# Fitting an antibody to the repressor BluR

This site on the HTH-type transcriptional repressor BluR poses a mixed chemical problem. Its largely helical surface sets aromatic and aliphatic side chains among acidic and basic ones, so a binder must cover nonpolar groups without stranding charges away from water. All structures and outcomes here are computed, and none comes from a binding experiment.

Target sequence: MSGGERPRKSEQAFRTIGEVAEELGVAPHVLRFWETRFPQLRPLKRSGGRRYYRPEDVQLLREIRTLLYEEGFTIEGAKKHLKERRALARTEAAPAPDAASPHRQALLEEARRLRGLAAELRALLAAH

Starting antibody Fv: VH: EVTLKESGPALVKPTQTLTLTCTFSGFPFNTEFVNIGWIRQPPGKALEWLANIFSNDRKRYNPSLKNRLTISKDTSKNQVVLTMTNMDPVDTATYYCARWEPIFFGVWGQGTMVTVSS VL: DIQMTQSPSSLSASVGDRVTITCLASEDIDGVLAWYQQKPGKAPKLLIYAADNLQSGVPSRFSGSGSGTDYTLTISSLQPEDFATYYCQQDYSDSITFGGGTKVEIK

This is the structural model for those sequences.
């Protein structure tokens, strides 16, 4: 006797493929396809073969949806974008046990600048 | 159940601009995800992709035809419009609209035949 | 642009035959390939997506395989309703491109 209302789950709860499909407005078979193309997605499979997504997978699925449905990326383009973002995140997260290094600081600043330029270029190309 | 229907002129003269409208309904998840493409097929020849429009109004065009094509949408009317300038007899084809579900066209309209002749 | 080369361009076969159609991409497309069936006077119909996934409602005699640049559509036992033209299509990078088509005729 559930009349179509469900309690809201916390952002930290694992989600089924059906719950993610409803949230993202994307059919379940599309989510299964994305799993085969984006190796960063690591769904949990339980007995009966049911899929559960971790909170970080749900966030990645939201980003993939935005890239493919809203920003018009191809699969290759979306893969490159996610790879570049991870590379930049590792550069920015690099420890600085001796933060006095001017070379290291210059590299980090240049990485941030290049990321900003890439975002601007993509916006200009999409707006044409 | 998603449905798509093309409308526009059956006959266009060379140099004129073609305007085609795709009317759609029944998107099962979120009507904000109006992802529609246009594909044409000359009689007896292969399919050729023309353009896609995405939910944030981003657009992709066939690069060989980019300077002749404009795609736009009006979700309040459930319509996507394709405009192709400077029509030529070689542009005679059946024109389809189809729902793009990244990486494939899952639902197609029935197509509309456009003849370009004097 | 990624070019898609289909072979053969046409073939004749009898009901019950096994039919194989190939599609070669000019570069690696990572399985981002679809197959369509088109009957005369009709719109294309999706058969297979992501190289080897059968679309809902498509008979199980249809199958897809391949990876990298080489892809195959197989009809295990040809039926009268399968006489049509078949197209492959990719959307891995650049622009969406279709193969030239393979017409399957009754012998």
């Amino acid at each position: 006797m559930s009349g179509g209302e469900r309690p809201r789950k916390s952002e930290q709860a694992f989600r089924t493929i059906g719950e993610v499909a409803e949230e993202l407005g994307v059919a379940p078979h599309v989510l299964r396809f994305w799993e085969t193309r984006f190796p960063q997605l690591r769904p949990l499979k339980r007995s009966g073969g049911r899929r559960y997504y971790r909170p970080e997978d749900v966030q990645l699925l939201r980003e993939i949806r935005t890239l493919l449905y809203e920003e018009g990326f191809t699969i290759e383009g979306a893969k490159k974008h996610l790879k570049e973002r991870r590379a930049l995140a590792r550069t920015e997260a690099a420890p600085a046990p001796d933060a006095a290094s001017p070379h290291r600081q210059a590299l980090l600043e240049e990485a941030r600048r290049l990321r900003g330029l890439a975002a601007e270029l993509r916006a200009l190309l999409a707006a044409h | 159940e998603v449905t798509l229907k093309e409308s526009g002129p059956a006959l266009v003269k060379p140099t004129q601009t073609l305007t085609l409208t795709c009317t759609f309904s029944g998107f099962p998840f979120n009507t904000e995800f109006v992802n529609i493409g246009w594909i044409r097929q000359p009689p007896g020849k292969a399919l050729e992709w023309l353009a896609n429009i995405f939910s944030n109004d981003r657009k992709r065009y066939n690069p060989s035809l980019k300077n002749r094509l404009t795609i736009s949408k009006d979700t309040s009317k459930n319509q996507v419009v394709l405009t192709m300038t400077n029509m030529d007899p070689v542009d005679t084809a059946t024109y389809y609209c189809a729902r793009w579900e990244p990486i494939f066209f899952g639902v197609w309209g029935q197509g509309t035949m456009v003849t370009v002749s004097s | 642009d990624i070019q898609m080369t289909q072979s053969p361009s046409s073939l004749s076969a009898s009901v019950g035959d096994r039919v194989t159609i190939t599609c070669l991409a000019s570069e690696d497309i990572d399985g981002v390939l679809a197959w369509y069936q088109q009957k005369p006077g009709k719109a294309p119909k999706l058969l297979i997506y992501a190289a080897d996934n059968l679309q809902s409602g498509v008979p199980s005699r249809f199958s897809g395989s391949g990876s990298g640049t080489d892809y195959t559509l197989t009809i295990s036992s040809l039926q009268p309703e399968d006489f049509a033209t078949y197209y492959c299509q990719q959307d891995y990078s650049d622009s969406i491109t279709f193969g030239g088509g393979t017409k399957v005729e009754i012998k």

HC and LC mark the antibody's heavy and light chains, each numbered sequentially rather than by an antibody scheme. Each round makes substitutions in the parent, the best design so far.

## Round 1

In HC F33->R/R58->V, the outgoing phenylalanine rests against target R65 and Y69, and the outgoing arginine against target E71.

Predicted affinity is higher, and the variant becomes the parent. HC R33 forms a salt bridge with target E70, though it also lies near the positive target R65. HC V58 keeps the E71 contact. A hydrogen bond to the target Y69 backbone is gained at HC N35, and one is lost at HC S55. The salt bridge may help, but neither substitution is tested alone.

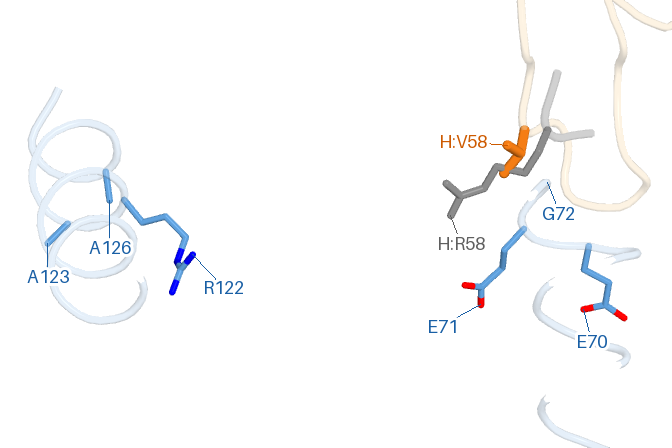
HC R58->V near target E70, E71 and G72, with the old side chain gray, the new one orange and target residues blue. Here and below, any dashes link polar atoms that lie close in one sampled model; the discussion ignores those that don't recur across predictions.

## Round 2

LC D94->Y replaces a CDR-L3 aspartate that grazes target T74.

The variant is inferior by the score and is dropped. Tyrosine makes equally little contact, while LC S93 stops packing against target E76 and HC S55 regains its hydrogen bond. The larger ring may disturb its neighbour without finding a partner.

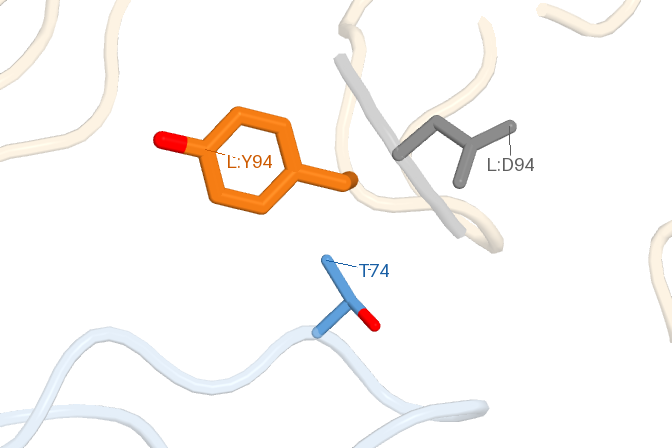
LC D94->Y beside target T74.

## Round 3

HC N35->D/R60->I changes an asparagine bonded to the target Y69 backbone and an arginine skimming target G72 and T74.

Predicted binding is weaker, so the parent stays. The antibody docks differently, with HC D35 lacking steady contact and HC I60 just reaching target S47 and R50. Aspartate cannot donate a hydrogen bond as the amide does, which may contribute.

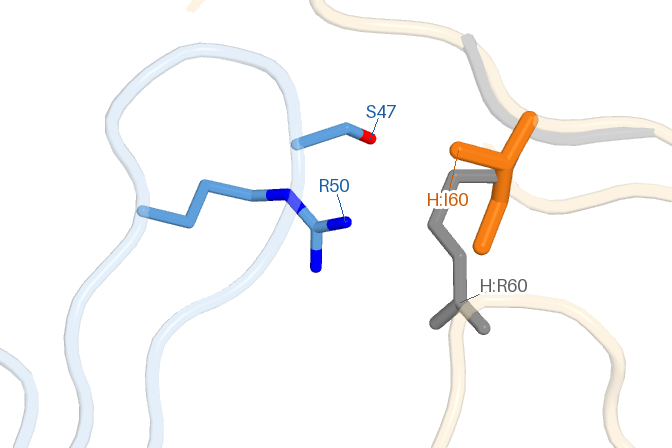
HC R60->I near target S47 and R50, with the old binder laid onto the new pose.

## Round 4

HC F54->L/S55->A/V58->T comes with LC V32->L. In CDR-H2, F54 contacts target G72, S55 brushes target Y69 and E70, and V58 meets target E71. LC V32 lies against target I75.

Predicted affinity is far lower, and the set is discarded. No reliable pose emerges, so contacts cannot explain the loss.

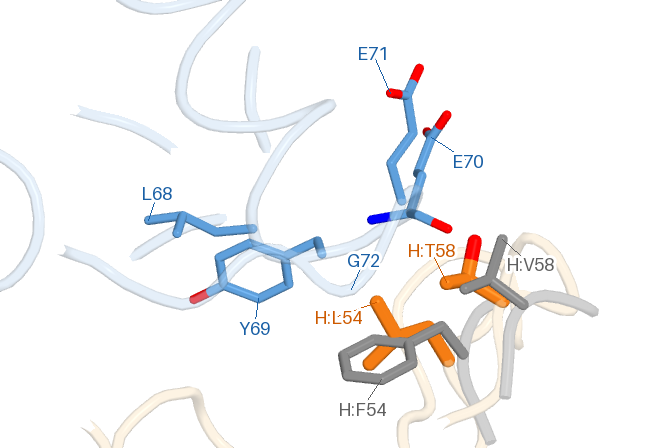
HC F54->L/V58->T near target L68 to G72, with the variant laid onto the parent's pose.

## Round 5

HC E101->D/G106->A and LC N53->H/I96->L all replace residues without steady target contact.

The combination is predicted to strengthen binding and is carried forward. LC H53, in CDR-L2, packs against target H29 and hydrogen-bonds to it. HC D101 grazes target Y69, and the other two remain uninvolved. Histidine is the likeliest contributor, although this round does not isolate it.

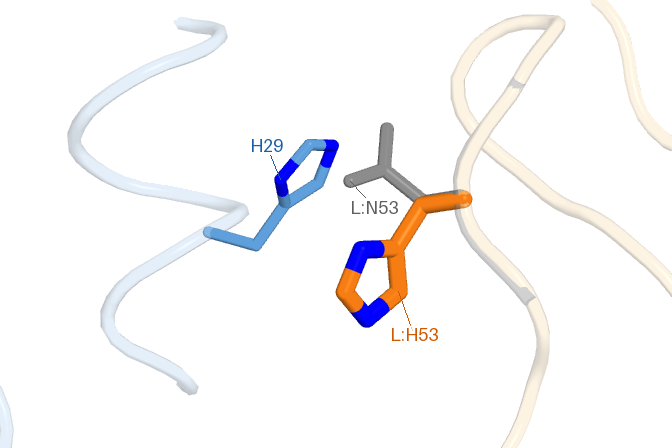
LC N53->H beside target H29, with the old binder laid onto the new pose.

## Round 6

LC G31->Y/A50->V enlarges a glycine at the fringe of target F33 and R37, and an alanine seated against that same phenylalanine.

Predicted binding is weaker, and neither is kept. LC Y31 now packs against both target residues, and LC V50 retains the F33 contact. These contacts do not explain the decline, though crowding is possible.

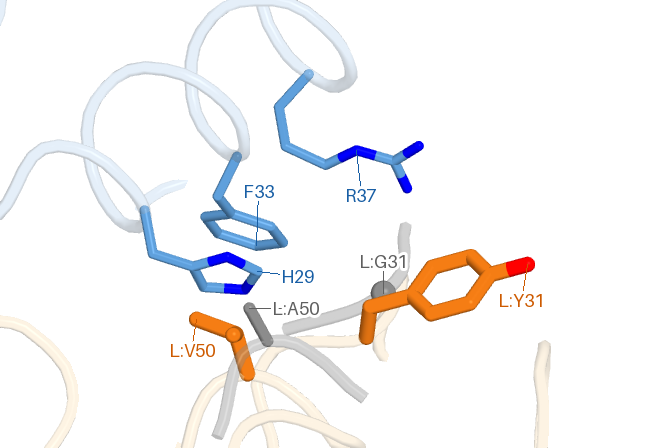
LC G31->Y/A50->V with target H29, F33 and R37.

## Round 7

HC F54->L/P102->W exchanges a ring lying on target E70 and G72, and a CDR-H3 proline nestled against target L68 and Y69.

The result is far inferior by the score, and the parent stands. HC W102 reaches target V30, F33, W34, L68 and Y69, hydrogen-bonding to the last. However, HC L54 retains only E70, HC N35 loses its hydrogen bond, and HC N56 and I103 lose packing on target E70 and F33, respectively. The bulky indole may gain its contacts at its neighbours' expense. HC F54->L is also suspect, since it appears in round 4 too.

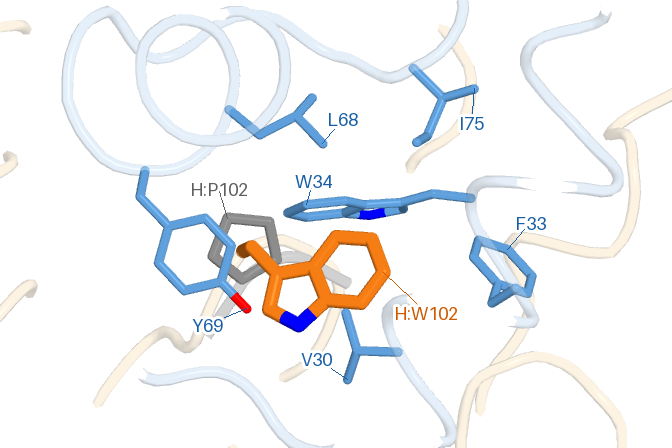
HC P102->W among target V30, F33, W34, L68, Y69 and I75.

## Round 8

HC P102->N and LC H53->Y replace the proline on target L68 and Y69 and the histidine bonded to target H29.

The pair is predicted to weaken binding and is set aside. The pose shifts, and LC S93 gains a hydrogen bond to target E76. HC N102 keeps only Y69, while LC Y53 touches H29 without bonding to it. Either loss could matter.

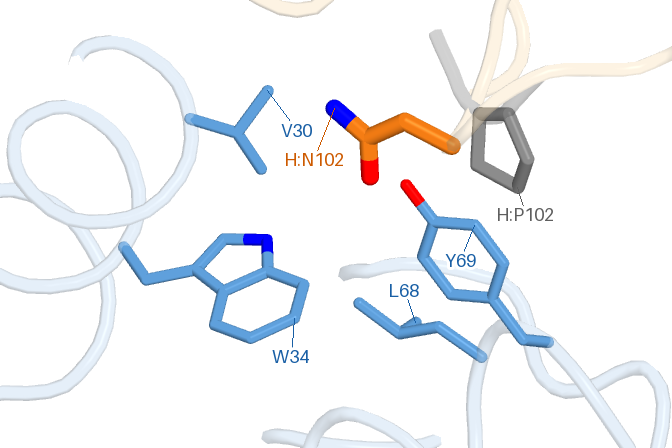
HC P102->N near target V30, W34, L68 and Y69.

## Round 9

LC Y92->N alters a CDR-L3 residue that packs against target I75 and E76 and makes backbone hydrogen bonds with target T74 and E76.

Predicted affinity is lower, so tyrosine stays. Asparagine makes only glancing contact with all three. The ring's packing probably helps hold the backbone in bonding position.

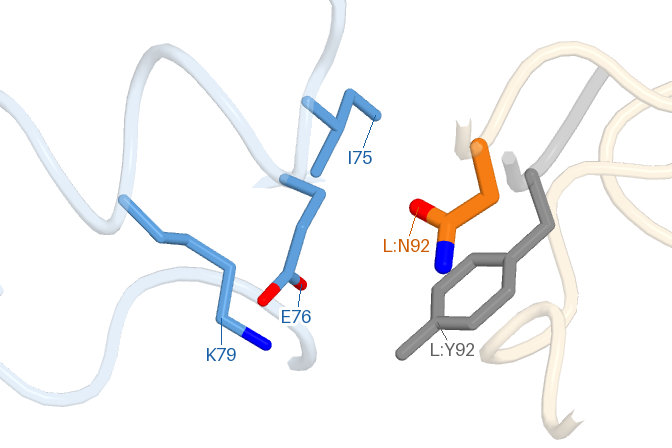
LC Y92->N beside target I75, E76 and K79.

## Round 10

HC I103->L accompanies LC D30->E. The isoleucine sits on target F33 and I75. The aspartate forms salt bridges with target R37 and K79, and also meets R37 through packing and a backbone hydrogen bond.

This variant is superior by the score and becomes the parent. Both new residues keep the same partners, so the contacts leave the gain unexplained. Longer reach or a closer nonpolar fit is plausible.

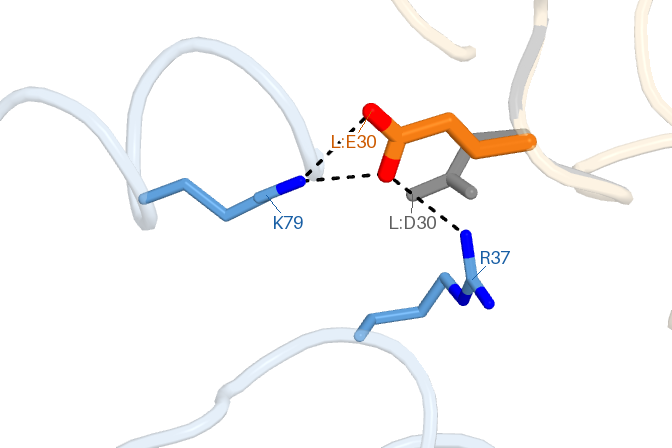
LC D30->E with target R37 and K79.

## Round 11

HC R33->E/F54->Y reverses a charge near target R65 and adds a hydroxyl to the ring on target G72. In this parent, HC R33 no longer shows its salt bridge.

Predicted binding is essentially unchanged, and the parent is retained. HC E33 scarcely meets R65, while HC Y54 extends to target Y69 and E70. LC S93 packs against and bonds to target E76, but LC D94 also approaches that acid. Gains and new repulsion may cancel.

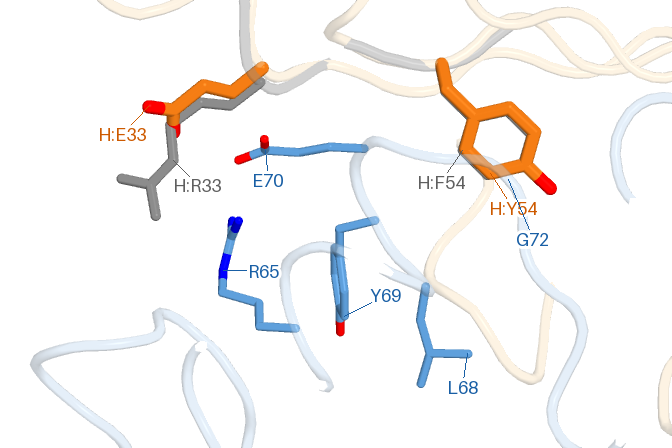
HC R33->E/F54->Y near target R65, Y69, E70 and G72, with the old binder laid onto the new pose.

## Round 12

LC S95->P changes a CDR-L3 serine with no lasting target contact.

Predicted binding is stronger, and proline joins the parent. It makes no steady contact either, but LC S93 gains a hydrogen bond to target E76, and LC Y49 packs against target H29. Proline restricts the backbone and may favor a loop shape suited to the site.

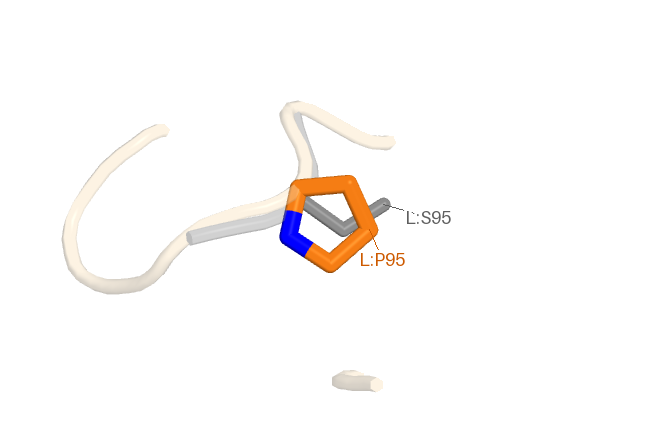
LC S95->P, with no target residue close enough to draw.

## Round 13

HC D101->W and LC D52->K remove aspartates that lightly touch target Y69 and H29, respectively.

Predicted affinity is lower, and both aspartates remain. HC W101 packs against Y69, but LC K52 has no steady partner, and LC H53 loses its hydrogen bond to H29. That loss may outweigh the added packing.

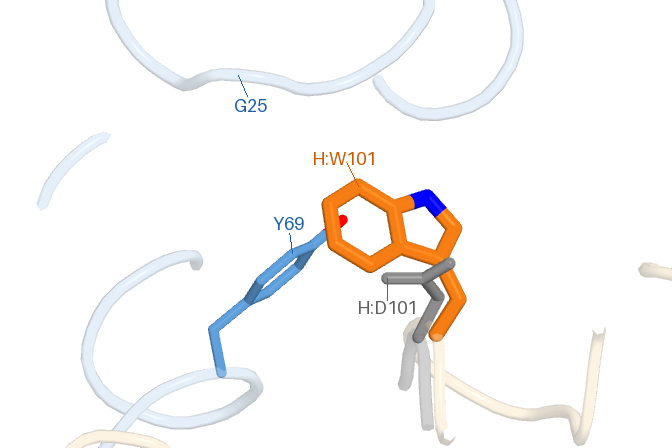
HC D101->W near target G25 and Y69.

## Round 14

LC Y92->R replaces the tyrosine that covers target I75 and E76 and bonds through its backbone to target T74 and E76.

The substitution is predicted to weaken binding and is dropped. Arginine preserves the backbone bonds and adds a salt bridge to E76, but gives up I75. Together with round 9, this suggests that covering the isoleucine matters more than adding a charge pair.

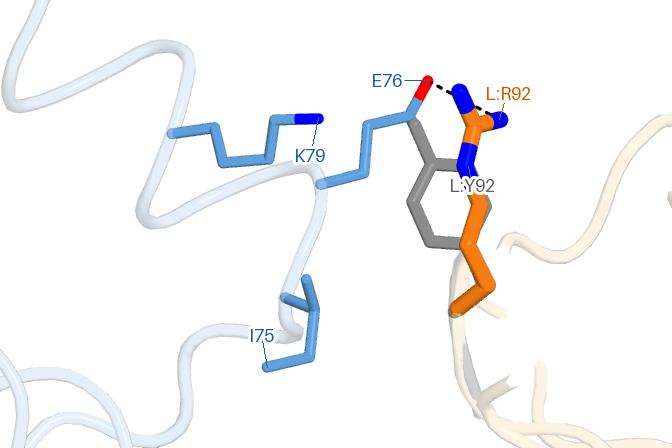
LC Y92->R beside target I75, E76 and K79.

## Round 15

LC H53->N restores the starting residue where histidine packs against and bonds to target H29.

The reversion is inferior by the score, so histidine stays. Asparagine hardly reaches H29. This isolated change supports the inference that histidine contributes to the gain in round 5.

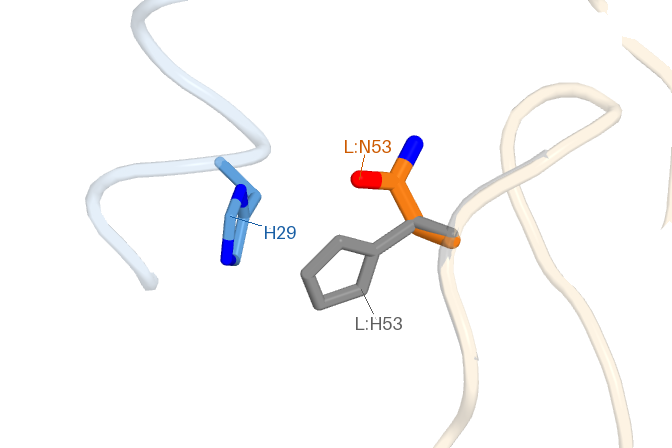
LC H53->N beside target H29, with the old binder laid onto the new pose.

## What BluR asks of a binder

The best design comes from round 12 and also carries the substitutions of rounds 1, 5 and 10. Its predicted binding is far stronger than the starting antibody's, and its interface is modelled with confidence.

Final sequence: VH: EVTLKESGPALVKPTQTLTLTCTFSGFPFNTERVNIGWIRQPPGKALEWLANIFSNDVKRYNPSLKNRLTISKDTSKNQVVLTMTNMDPVDTATYYCARWDPLFFAVWGQGTMVTVSS VL: DIQMTQSPSSLSASVGDRVTITCLASEDIEGVLAWYQQKPGKAPKLLIYAADHLQSGVPSRFSGSGSGTDYTLTISSLQPEDFATYYCQQDYSDPLTFGGGTKVEIK

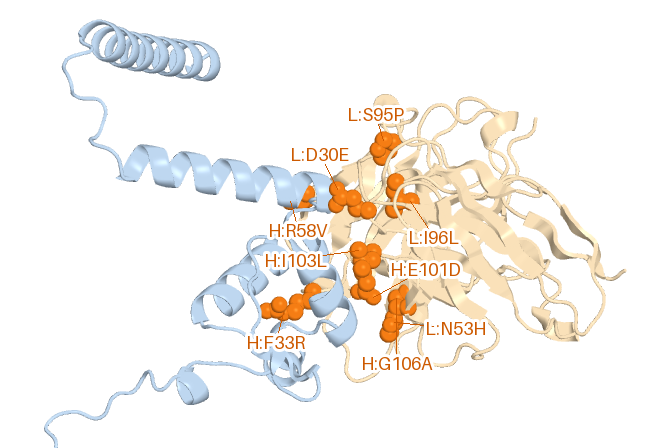
The final complex, with the target pale blue, the binder pale orange and side chains that differ from the start as orange spheres.

The predictions favor compact nonpolar side chains over the hydrophobic patch: HC P102 on target L68 and Y69, HC L103 and LC V32 on target F33 and I75, and LC A50 on target F33. Around these, they favor acidic LC E30 facing target R37 and K79, and the amides HC N35 and N56 bonding to the target backbone.

Single substitutions give the clearest support to an aromatic LC Y92 over target I75, a hydrogen-bonding LC H53 at target H29, and proline at LC 95. An aromatic ring at HC 54 also seems preferred, though it is never tested alone.

The predictions disfavor trading these interactions for extra bulk or a new salt bridge. Variants with large rings at LC 31, LC 94, HC 101 or HC 102 all have lower predicted affinity, even where the ring adds contacts.